# Sequential side-chain changes in an antibody Fv against a coil containing protein

## Starting design

The target is a coil containing protein, and the sequence used here may be only one domain of it. The binder is an antibody Fv, a VH domain paired with a VL domain. Residues are numbered sequentially along each chain as shown, not by an antibody numbering scheme.

Target sequence: MAIKTLNKYRDSKGEEHLIAEMKTAKLTKAYQSNFAKLKTVKRAIKVKGYANPVQERRVKELDLVVKSLKAELVIRNPFDLDGILNHGI

Starting design: VH: EVQLVESGGGLVQPGGSLKLSCAASGFNFRTFHYHWVRQASGKGLEWVGRILSKAADYATAYAASMRGRLTISRDDSKNTAFLQMNSLKSDDTAMYYCVIQDSLESLQWGQGTLVTVSS VL: DIVMTQSPLSLSVTPGEPASISCRSSQSLLVFDEYTMLEWYLQKPGQSPQPLIYLASNRASGVPDRFSGSGSGTDFTLKIIRVEAEDAGTYYCMQSLQPPFTFGQGTRLEIK

Predicted complex (target, then binder):
């Protein structure tokens, strides 16, 4: 079974980008921003003790975006990859 | 479909130089990454180096055994990557493969080009 | 450099029987609890290597489901449920965590 990842990333302004064409600096910022959003939703679910259907859908969407951006960063293996991926140490 | 054709192999004397080419066709490969892998006769596989896409600033990495003697480059207008080898030694005799990568799940290998370093 | 060690180095199997090949890495291949950067390749006699498994457990496109990969951290296994004649060749594991990427020594599979 192939790993599901996205080819395109839609930024906060609604503009689409082909992930493979994003410069590493922009890719890094997009990853960190979406990872922070994912953490926020997951924390809210943990505090409540369950996830409603809207939150479940949001987590799945963010997880796919984060995974897709991370995959390209892992391939590029930029300087300080550990710091980039674990920005909330 | 992706097709990879390596060329430039042949017989060269120790101390000589050789430039290998990997021509990729069937698609635009600007976003792809190129690797070189070699295999001496009857031996295992050895990664030689790579060059990343333009988006990753064409960053290169090389195996330690090859550092200082190799340069990997690419020309995106020709969908072609190059492996320049200098100061060749007899133990550089091997089949040299081009490998192209567009994701964590997709790598394709060429058929290889033979380099023989002998007096 | 990350050292990759395969065992056995040679294996002879009767058609229809299972085969299992082990690969060990000198350090964990897991990236941030998500990607295990291990690949398996098959090199048939006279051919270039072809991909079998990526990210330790995912079959590459066109690979039959009799092939499966498993493992995490430093210990990995490639299994063939029922070996067929076309499976003959040399199997390599490779780590793609960090340059220089490194291969195991190879495991030669012969069909009896």
């Amino acid at each position: 079974m192939a790993i599901k990842t996205l080819n395109k990333y839609r930024d906060s302004k609604g503009e689409e980008h082909l992930i493979a064409e994003m410069k590493t600096a922009k890719l890094t910022k997009a990853y960190q921003s979406n990872f922070a959003k994912l953490k926020t939703v997951k924390r809210a679910i943990k505090v409540k003790g369950y996830a409603n259907p809207v939150q479940e859908r949001r987590v799945k969407e963010l997880d796919l975006v984060v995974k897709s951006l991370k995959a390209e960063l892992v391939i590029r293996n930029p300087f300080d990859l550990d710091g980039i991926l674990n920005h909330g140490i | 479909e992706v097709q990879l054709v390596e060329s430039g192999g042949g017989l060269v004397q120790p101390g000589g130089s050789l430039k290998l080419s990997c021509a990729a066709s069937g698609f635009n490969f600007r976003t792809f990454h190129y690797h070189w892998v070699r295999q001496a006769s009857g031996k295992g596989l050895e990664w030689v180096g790579r060059i990343l896409s333009k988006a990753a600033d064409y960053a290169t990495a090389y195996a330690a055994s090859m550092r200082g003697r190799l340069t990997i480059s690419r020309d995106d207008s020709k969908n072609t990557a190059f492996l320049q080898m200098n100061s060749l030694k007899s133990d550089d005799t091997a089949m040299y493969y081009c490998v192209i990568q567009d994701s964590l799940e997709s790598l394709q290998w060429g058929q290889g080009t033979l380099v023989t370093v002998s007096s | 450099d990350i050292v990759m060690t395969q065992s056995p180095l040679s294996l002879s199997v009767t058609p229809g029987e299972p085969a299992s090949i082990s690969c060990r890495s000198s350090q964990s291949l897991l990236v941030f609890d998500e990607y295990t950067m291990l690949e398996w390749y098959l090199q048939k006699p006279g051919q270039s290597p072809q991909p079998l498994i990526y990210l330790a457990s995912n079959r590459a496109s066109g690979v039959p489901d009799r092939f499966s990969g498993s493992g995490s951290g430093t210990d990995f296994t490639l299994k063939i449920i029922r070996v067929e004649a076309e499976d003959a060749g040399t199997y390599y594991c490779m780590q793609s965590l960090q340059p220089p990427f490194t291969f195991g020594q190879g495991t030669r599979l012969e069909i009896k």

Every structure and every outcome below is a structure prediction model's view of the interface, computed and not measured in a laboratory.

The Fv sits mostly on helical surface. VH covers two patches of the target. T31, A55 and D57 meet the stretch from A20 to K23, with D57 forming a salt bridge to K23, while H33, R50, L52, A56 and L104 gather around A71, I75 and R76. VL takes the neighboring face. Its Y35 lies over K70, A71 and V74 and hydrogen-bonds to the backbone of K67, E34 pairs with K70, and V31, F32 and M37 add nonpolar contacts at V74, L85 and N86. VL residues Y54, L55 and N58 reach I3, near the start of the target chain.

Each candidate below is compared with the template, the best design so far. A candidate predicted to improve on it becomes the next template.

## VL D33->G

Taken alone, the VL D33->G variant is predicted to bind the target about as tightly as the template, which stays in place. D33 is in CDR-L1 and has no steady target contact, and neither does the glycine. Removing a charged side chain that touches nothing would be expected to matter little. VH H33 loses its packing on target I75 in this model, without a visible effect on the outcome.

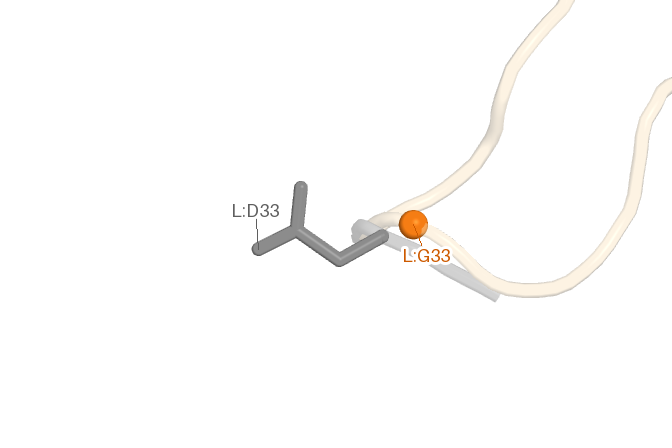
Close-up of VL D33->G, with the old side chain in gray and the new one in orange; no target residue (blue) is close enough to be drawn. In every panel, a dashed line is a polar contact in that particular model; only those that persist from model to model count as bonds in the text.

## VH A55->L with VL F32->N

When it comes to VH A55->L with VL F32->N, predicted binding to the target gets far worse, and the template is kept. In the template, A55 of CDR-H2 rests on target E21 and its backbone hydrogen-bonds to R76, while F32 of CDR-L1 packs on L85 and N86. The model places neither replacement with confidence. Leucine may be too bulky for the alanine's position, but asparagine also gives up an aromatic contact, and the pair does not show which change costs more.

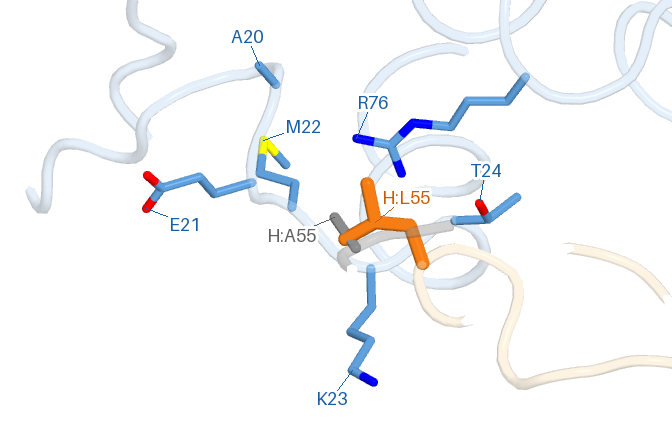
Close-up of VH A55->L with target residues A20, E21, M22, K23, T24 and R76.

## VH T31->I

The predicted outcome of VH T31->I is a complex with the target that is essentially unchanged, so the template stays. T31, in CDR-H1, packs on target A20 and E21, and isoleucine packs on the same two residues. The likely reason is that both side chains are compact and branched, so the contact survives the loss of the hydroxyl.

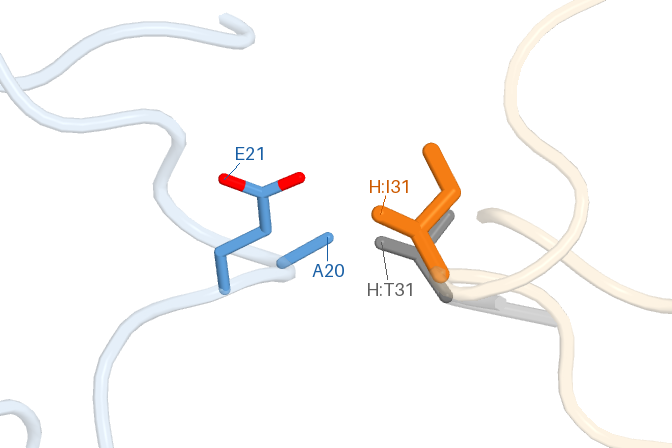
Close-up of VH T31->I with target residues A20 and E21.

## VH F29->L with F32->Y and H33->F

The VH F29->L, F32->Y and H33->F variant is predicted to be a stronger binder than the template, and it becomes the new template. All three positions are in CDR-H1, but only position 33 touches the target. There H33 packs on I75, and F33 packs on both I75 and R76. A nonpolar aromatic ring plausibly suits this spot better than histidine. The backbone hydrogen bonds from K54 to K23 and from A55 to R76 disappear, so the predicted gain comes despite some losses. Positions 29 and 32 may still contribute indirectly, since the three changes are never separated.

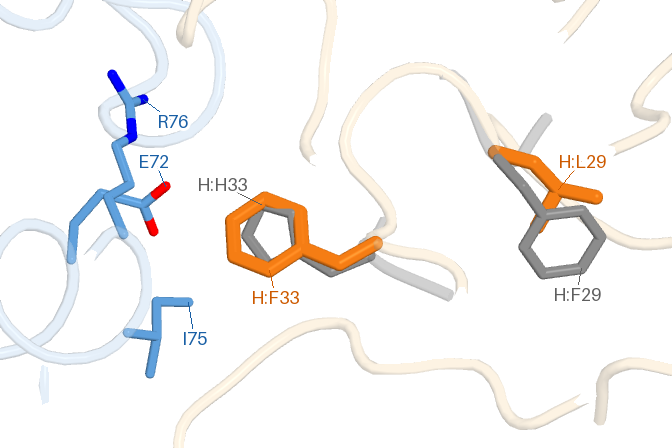
Close-up of VH H33->F and F29->L with target residues E72, I75 and R76.

## VH R50->I with L104->D and VL V31->M

On the model's view, VH R50->I with L104->D and VL V31->M is a large loss for predicted binding, and the template is retained. R50 hydrogen-bonds through its side chain to the backbone of target R76, a bond isoleucine cannot make. L104, in CDR-H3, packs on A71 and I75, where aspartate would set a charge against nonpolar side chains. V31 makes only light contact with V74 and L85. None of the three new residues is placed with confidence. The first two changes both look costly, but the combination cannot divide the blame.

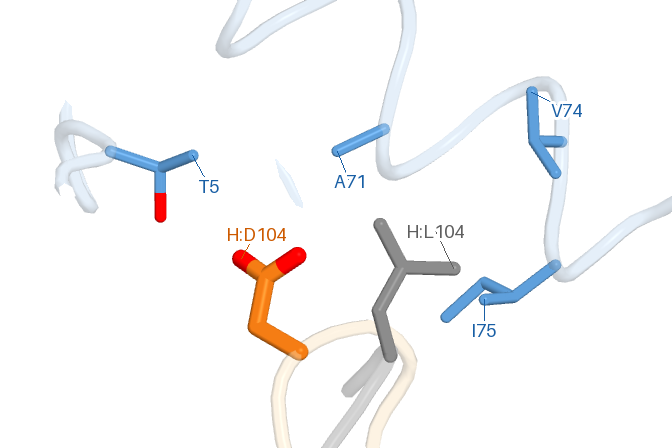
Close-up of VH L104->D, laid onto the earlier design's pose, with target residues T5, A71, V74 and I75.

## VH D102->R

With VH D102->R, predicted binding improves, and the arginine is carried forward in a new template. D102, in CDR-H3, has no steady target contact. R102 packs on target A20 and forms a salt bridge with E72. The simplest inference is charge: a positive side chain suits the acidic E72, where a negative one does not. The backbone hydrogen bond from K54 to K23 also returns, and VL V31 and F32 pack on V74 and D82.

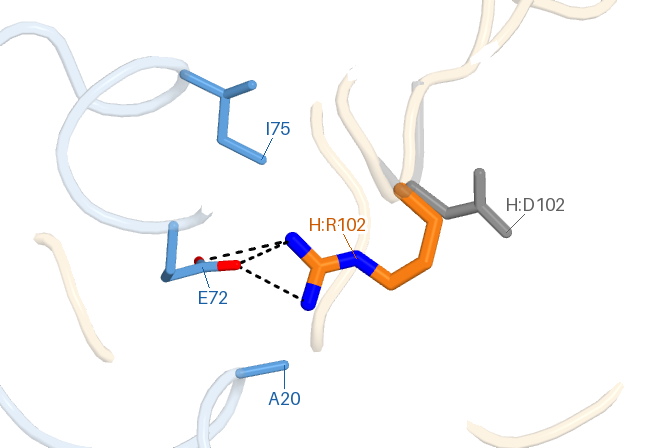
Close-up of VH D102->R with target residues A20, E72 and I75.

## VL Y35->K

Taken alone, the VL Y35->K variant is predicted to bind the target far less tightly than the template, which remains. Y35 is central to the CDR-L1 contact, packing on K70, A71 and V74 while its side chain hydrogen-bonds to the backbone of K67. K35 loses all of this and only grazes I3. A positive charge is a poor match for a site flanked by K67 and K70, which probably explains much of the drop. Contacts from VH L104 to A71 and from VL V31 to V74 are lost as well.

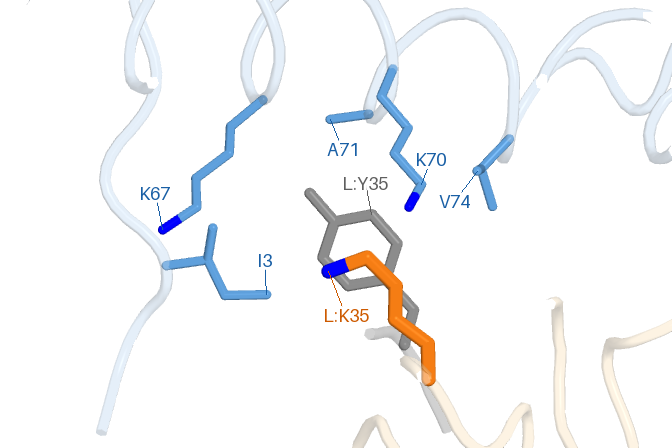
Close-up of VL Y35->K with target residues I3, K67, K70, A71 and V74.

## VH L52->M with R102->D

When it comes to VH L52->M with R102->D, predicted binding gets far worse, and the template does not change. M52 keeps the packing on target R76 that L52 provides in CDR-H2. D102, by contrast, loses both the packing on A20 and the salt bridge with E72. Placing a negative charge near E72 again is the likelier cause, though a contribution from methionine cannot be excluded.

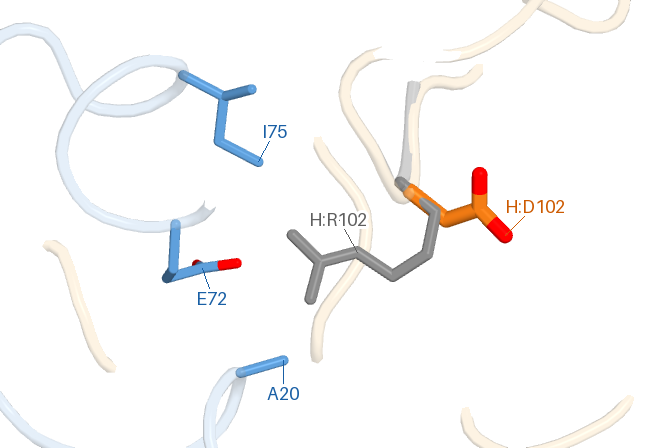
Close-up of VH R102->D with target residues A20, E72 and I75.

## VH F33->Y with VL Y54->P

The predicted outcome of VH F33->Y with VL Y54->P is a complex about as stable as before, so the template is kept. Y33 still packs on target I75 and adds hydrogen bonds to E72 and R76. VL Y54, a framework residue lightly touching M1, A2 and I3, becomes a proline with no steady contact. VH E105 now reaches I3, which may compensate in part. Whether the two changes offset each other or each matters little is not resolved.

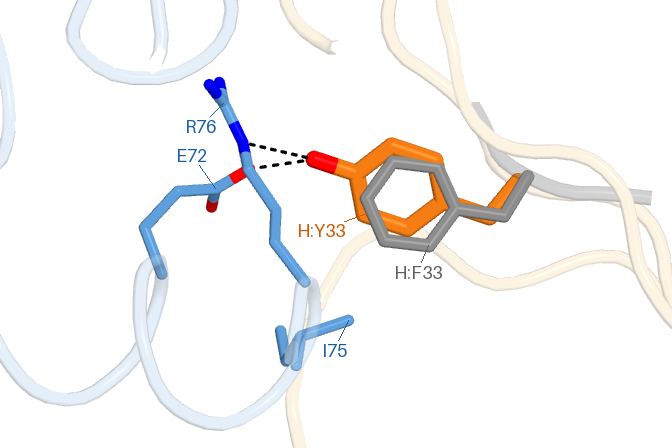
Close-up of VH F33->Y with target residues E72, I75 and R76.

## VH R30->T with VL E34->D

The VH R30->T and VL E34->D variant is predicted to be no different from the template in binding, and the template stands. R30, in CDR-H1, forms a salt bridge with target E21 that threonine cannot make. In CDR-L1, aspartate keeps the acidic group and with it the salt bridge to K70, though packing shifts from K67 to K70. The R30 salt bridge therefore seems to add little, unless the other change hides its loss.

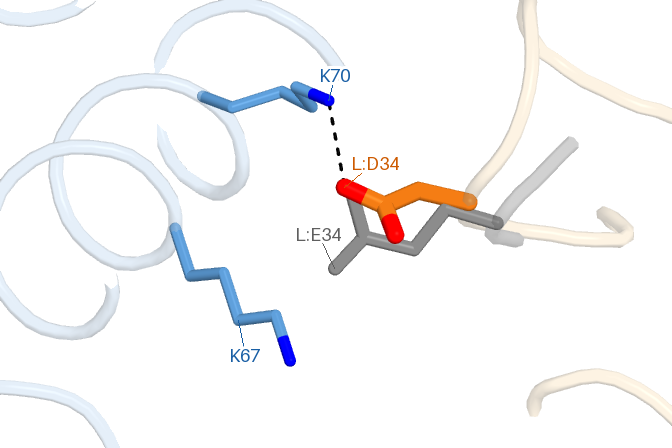
Close-up of VL E34->D with target residues K67 and K70.

## VL D33->S

On the model's view, VL D33->S is a non-event for predicted binding, and the template carries on. Serine, like D33, makes no steady target contact. The side chain appears to be a bystander here, so a small polar replacement is tolerated. New contacts from VH R50 to N77 and from VL F32 to L81 do not shift the outcome.

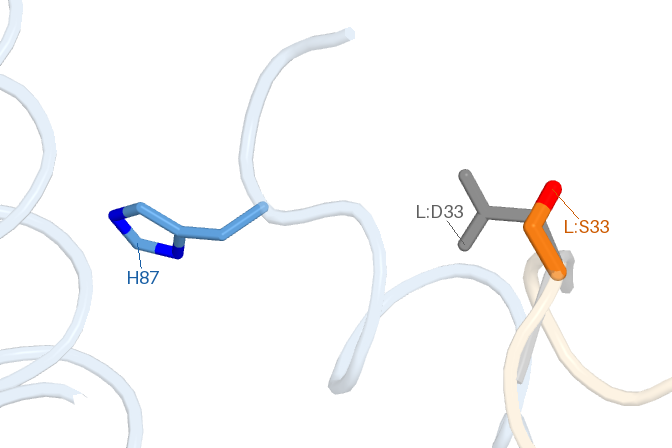
Close-up of VL D33->S with target residue H87.

## VH L52->Y

With VH L52->Y, predicted binding weakens, and leucine stays in the template. L52 packs on target R76. Y52 keeps that packing and adds side-chain hydrogen bonds to the backbone of I75 and R76, so its own contacts do not explain the result. Packing of VH A56 on R76 and of VL V31 on V74 is lost, which hints that the larger ring disturbs its surroundings.

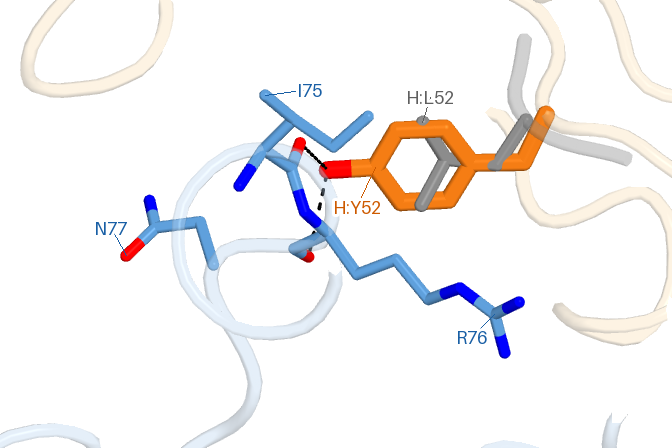
Close-up of VH L52->Y with target residues I75, R76 and N77.

## VH D57->T

Taken alone, the VH D57->T variant is predicted to bind the target about as tightly as the template, which is unchanged. D57, in CDR-H2, forms a salt bridge with target K23, and T57 makes no steady contact. The backbone hydrogen bond from K54 to K23 goes too, as do the VL contacts of V31 with V74 and F32 with D82. The contacts alone would suggest a penalty, but none is predicted; perhaps this salt bridge is worth little at the edge of the interface.

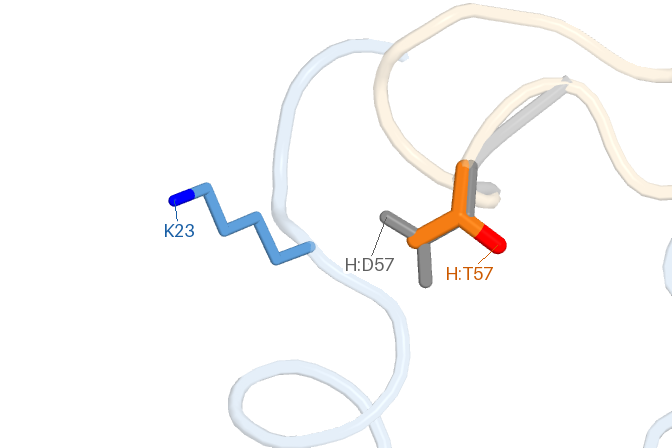
Close-up of VH D57->T with target residue K23.

## VH A55->K

When it comes to VH A55->K, predicted binding to the target gets far worse, and alanine is kept. A55 packs on target E21 and shares a backbone hydrogen bond with T24. K55 still packs on E21 and also meets K23, but the hydrogen bond is gone. A long side chain probably cannot fit here without disturbing the close approach of the backbone. Several neighboring contacts, including VL V31 on V74, are lost with it.

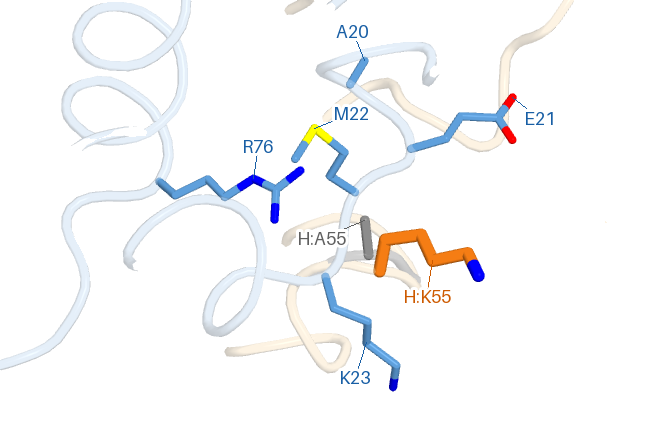
Close-up of VH A55->K with target residues A20, E21, M22, K23 and R76.

## VL Y35->F with A60->F

The predicted outcome of VL Y35->F with A60->F is a more stable complex with the target, and both changes enter the new template. F35 loses the hydrogen bond to the backbone of K67 but packs on K67, K70, A71 and V74. An uncharged aromatic ring appears to be what this site needs most. Position 60, in CDR-L2, has no steady target contact before or after, yet its share in the gain cannot be ruled out. Elsewhere, VH R50 and VL F101 gain contacts with N77, and VL Y54 hydrogen-bonds to the backbone of I3.

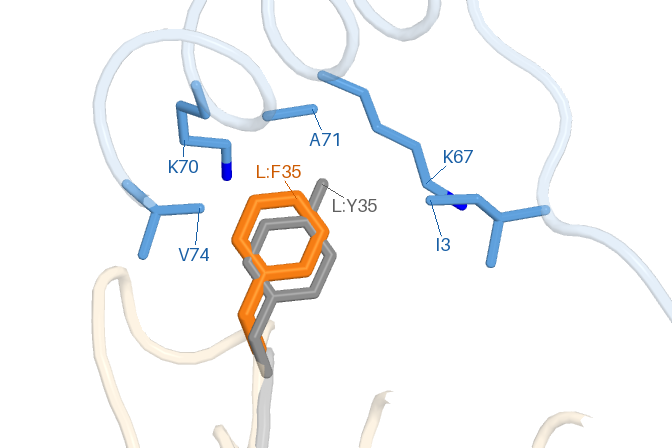
Close-up of VL Y35->F with target residues I3, K67, K70, A71 and V74.

## VL V31->I with F32->M

The VL V31->I and F32->M variant is predicted to be no different from the template in binding, so the template stays. I31 packs on target V74, which V31 only brushes. F32 spreads across Y31, K70, L73, V74, L81 and L85, whereas M32 packs on just L85 and I89. Both replacements remain nonpolar, which may be why the predicted outcome holds despite the narrower contact and the lost contacts of VH R50 and VL F101 with N77.

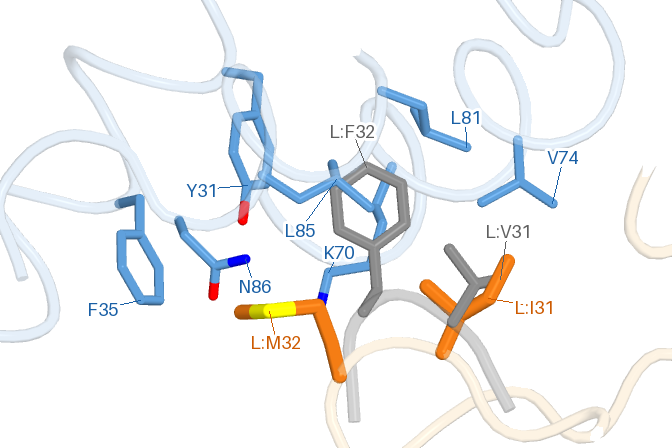
Close-up of VL F32->M and V31->I with target residues Y31, F35, K70, V74, L81, L85 and N86.

## Final design

The best design overall is the template that emerges from VL Y35->F with A60->F. It combines those changes with VH F29->L, F32->Y, H33->F and D102->R, and it is predicted to bind far better than the starting design, with a confidently modelled interface.

Final design: VH: EVQLVESGGGLVQPGGSLKLSCAASGFNLRTYFYHWVRQASGKGLEWVGRILSKAADYATAYAASMRGRLTISRDDSKNTAFLQMNSLKSDDTAMYYCVIQRSLESLQWGQGTLVTVSS VL: DIVMTQSPLSLSVTPGEPASISCRSSQSLLVFDEFTMLEWYLQKPGQSPQPLIYLASNRFSGVPDRFSGSGSGTDFTLKIIRVEAEDAGTYYCMQSLQPPFTFGQGTRLEIK

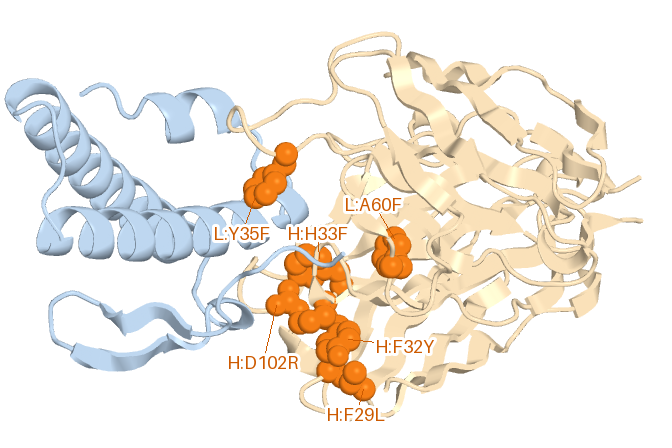
The whole final complex, with the target in pale blue, the binder in pale orange and the side chains that differ from the start as orange spheres.

## What this target wants from a binder

The predictions favor a nonpolar, aromatic center with well-placed charge around it. VL position 35 calls for an uncharged aromatic ring over K67, K70, A71 and V74; lysine there is heavily penalized. VH position 33 accepts phenylalanine or tyrosine against I75 and R76, with the caveat that both were tried alongside other changes. VH L104 fills the nonpolar patch at A71, V74 and I75, and a charge there is best avoided, although aspartate was tried only in combination.

Charge should answer charge. Arginine at VH 102 is favored opposite E72, and aspartate is not. An acidic residue at VL 34 keeps its pairing with K70. The salt bridge from VH D57 to K23 looks dispensable, and the one from R30 to E21 may be as well.

Size matters in CDR-H2. VH 55 should stay small, since lysine alone is strongly disfavored and leucine fares badly in company. VH 52 favors leucine over tyrosine, even though tyrosine forms more hydrogen bonds. VH 31 and VL 33 are more forgiving, and VL 31 and 32 appear to tolerate other nonpolar side chains. Across the interface, a new contact is no guarantee of a better prediction: what it displaces counts too.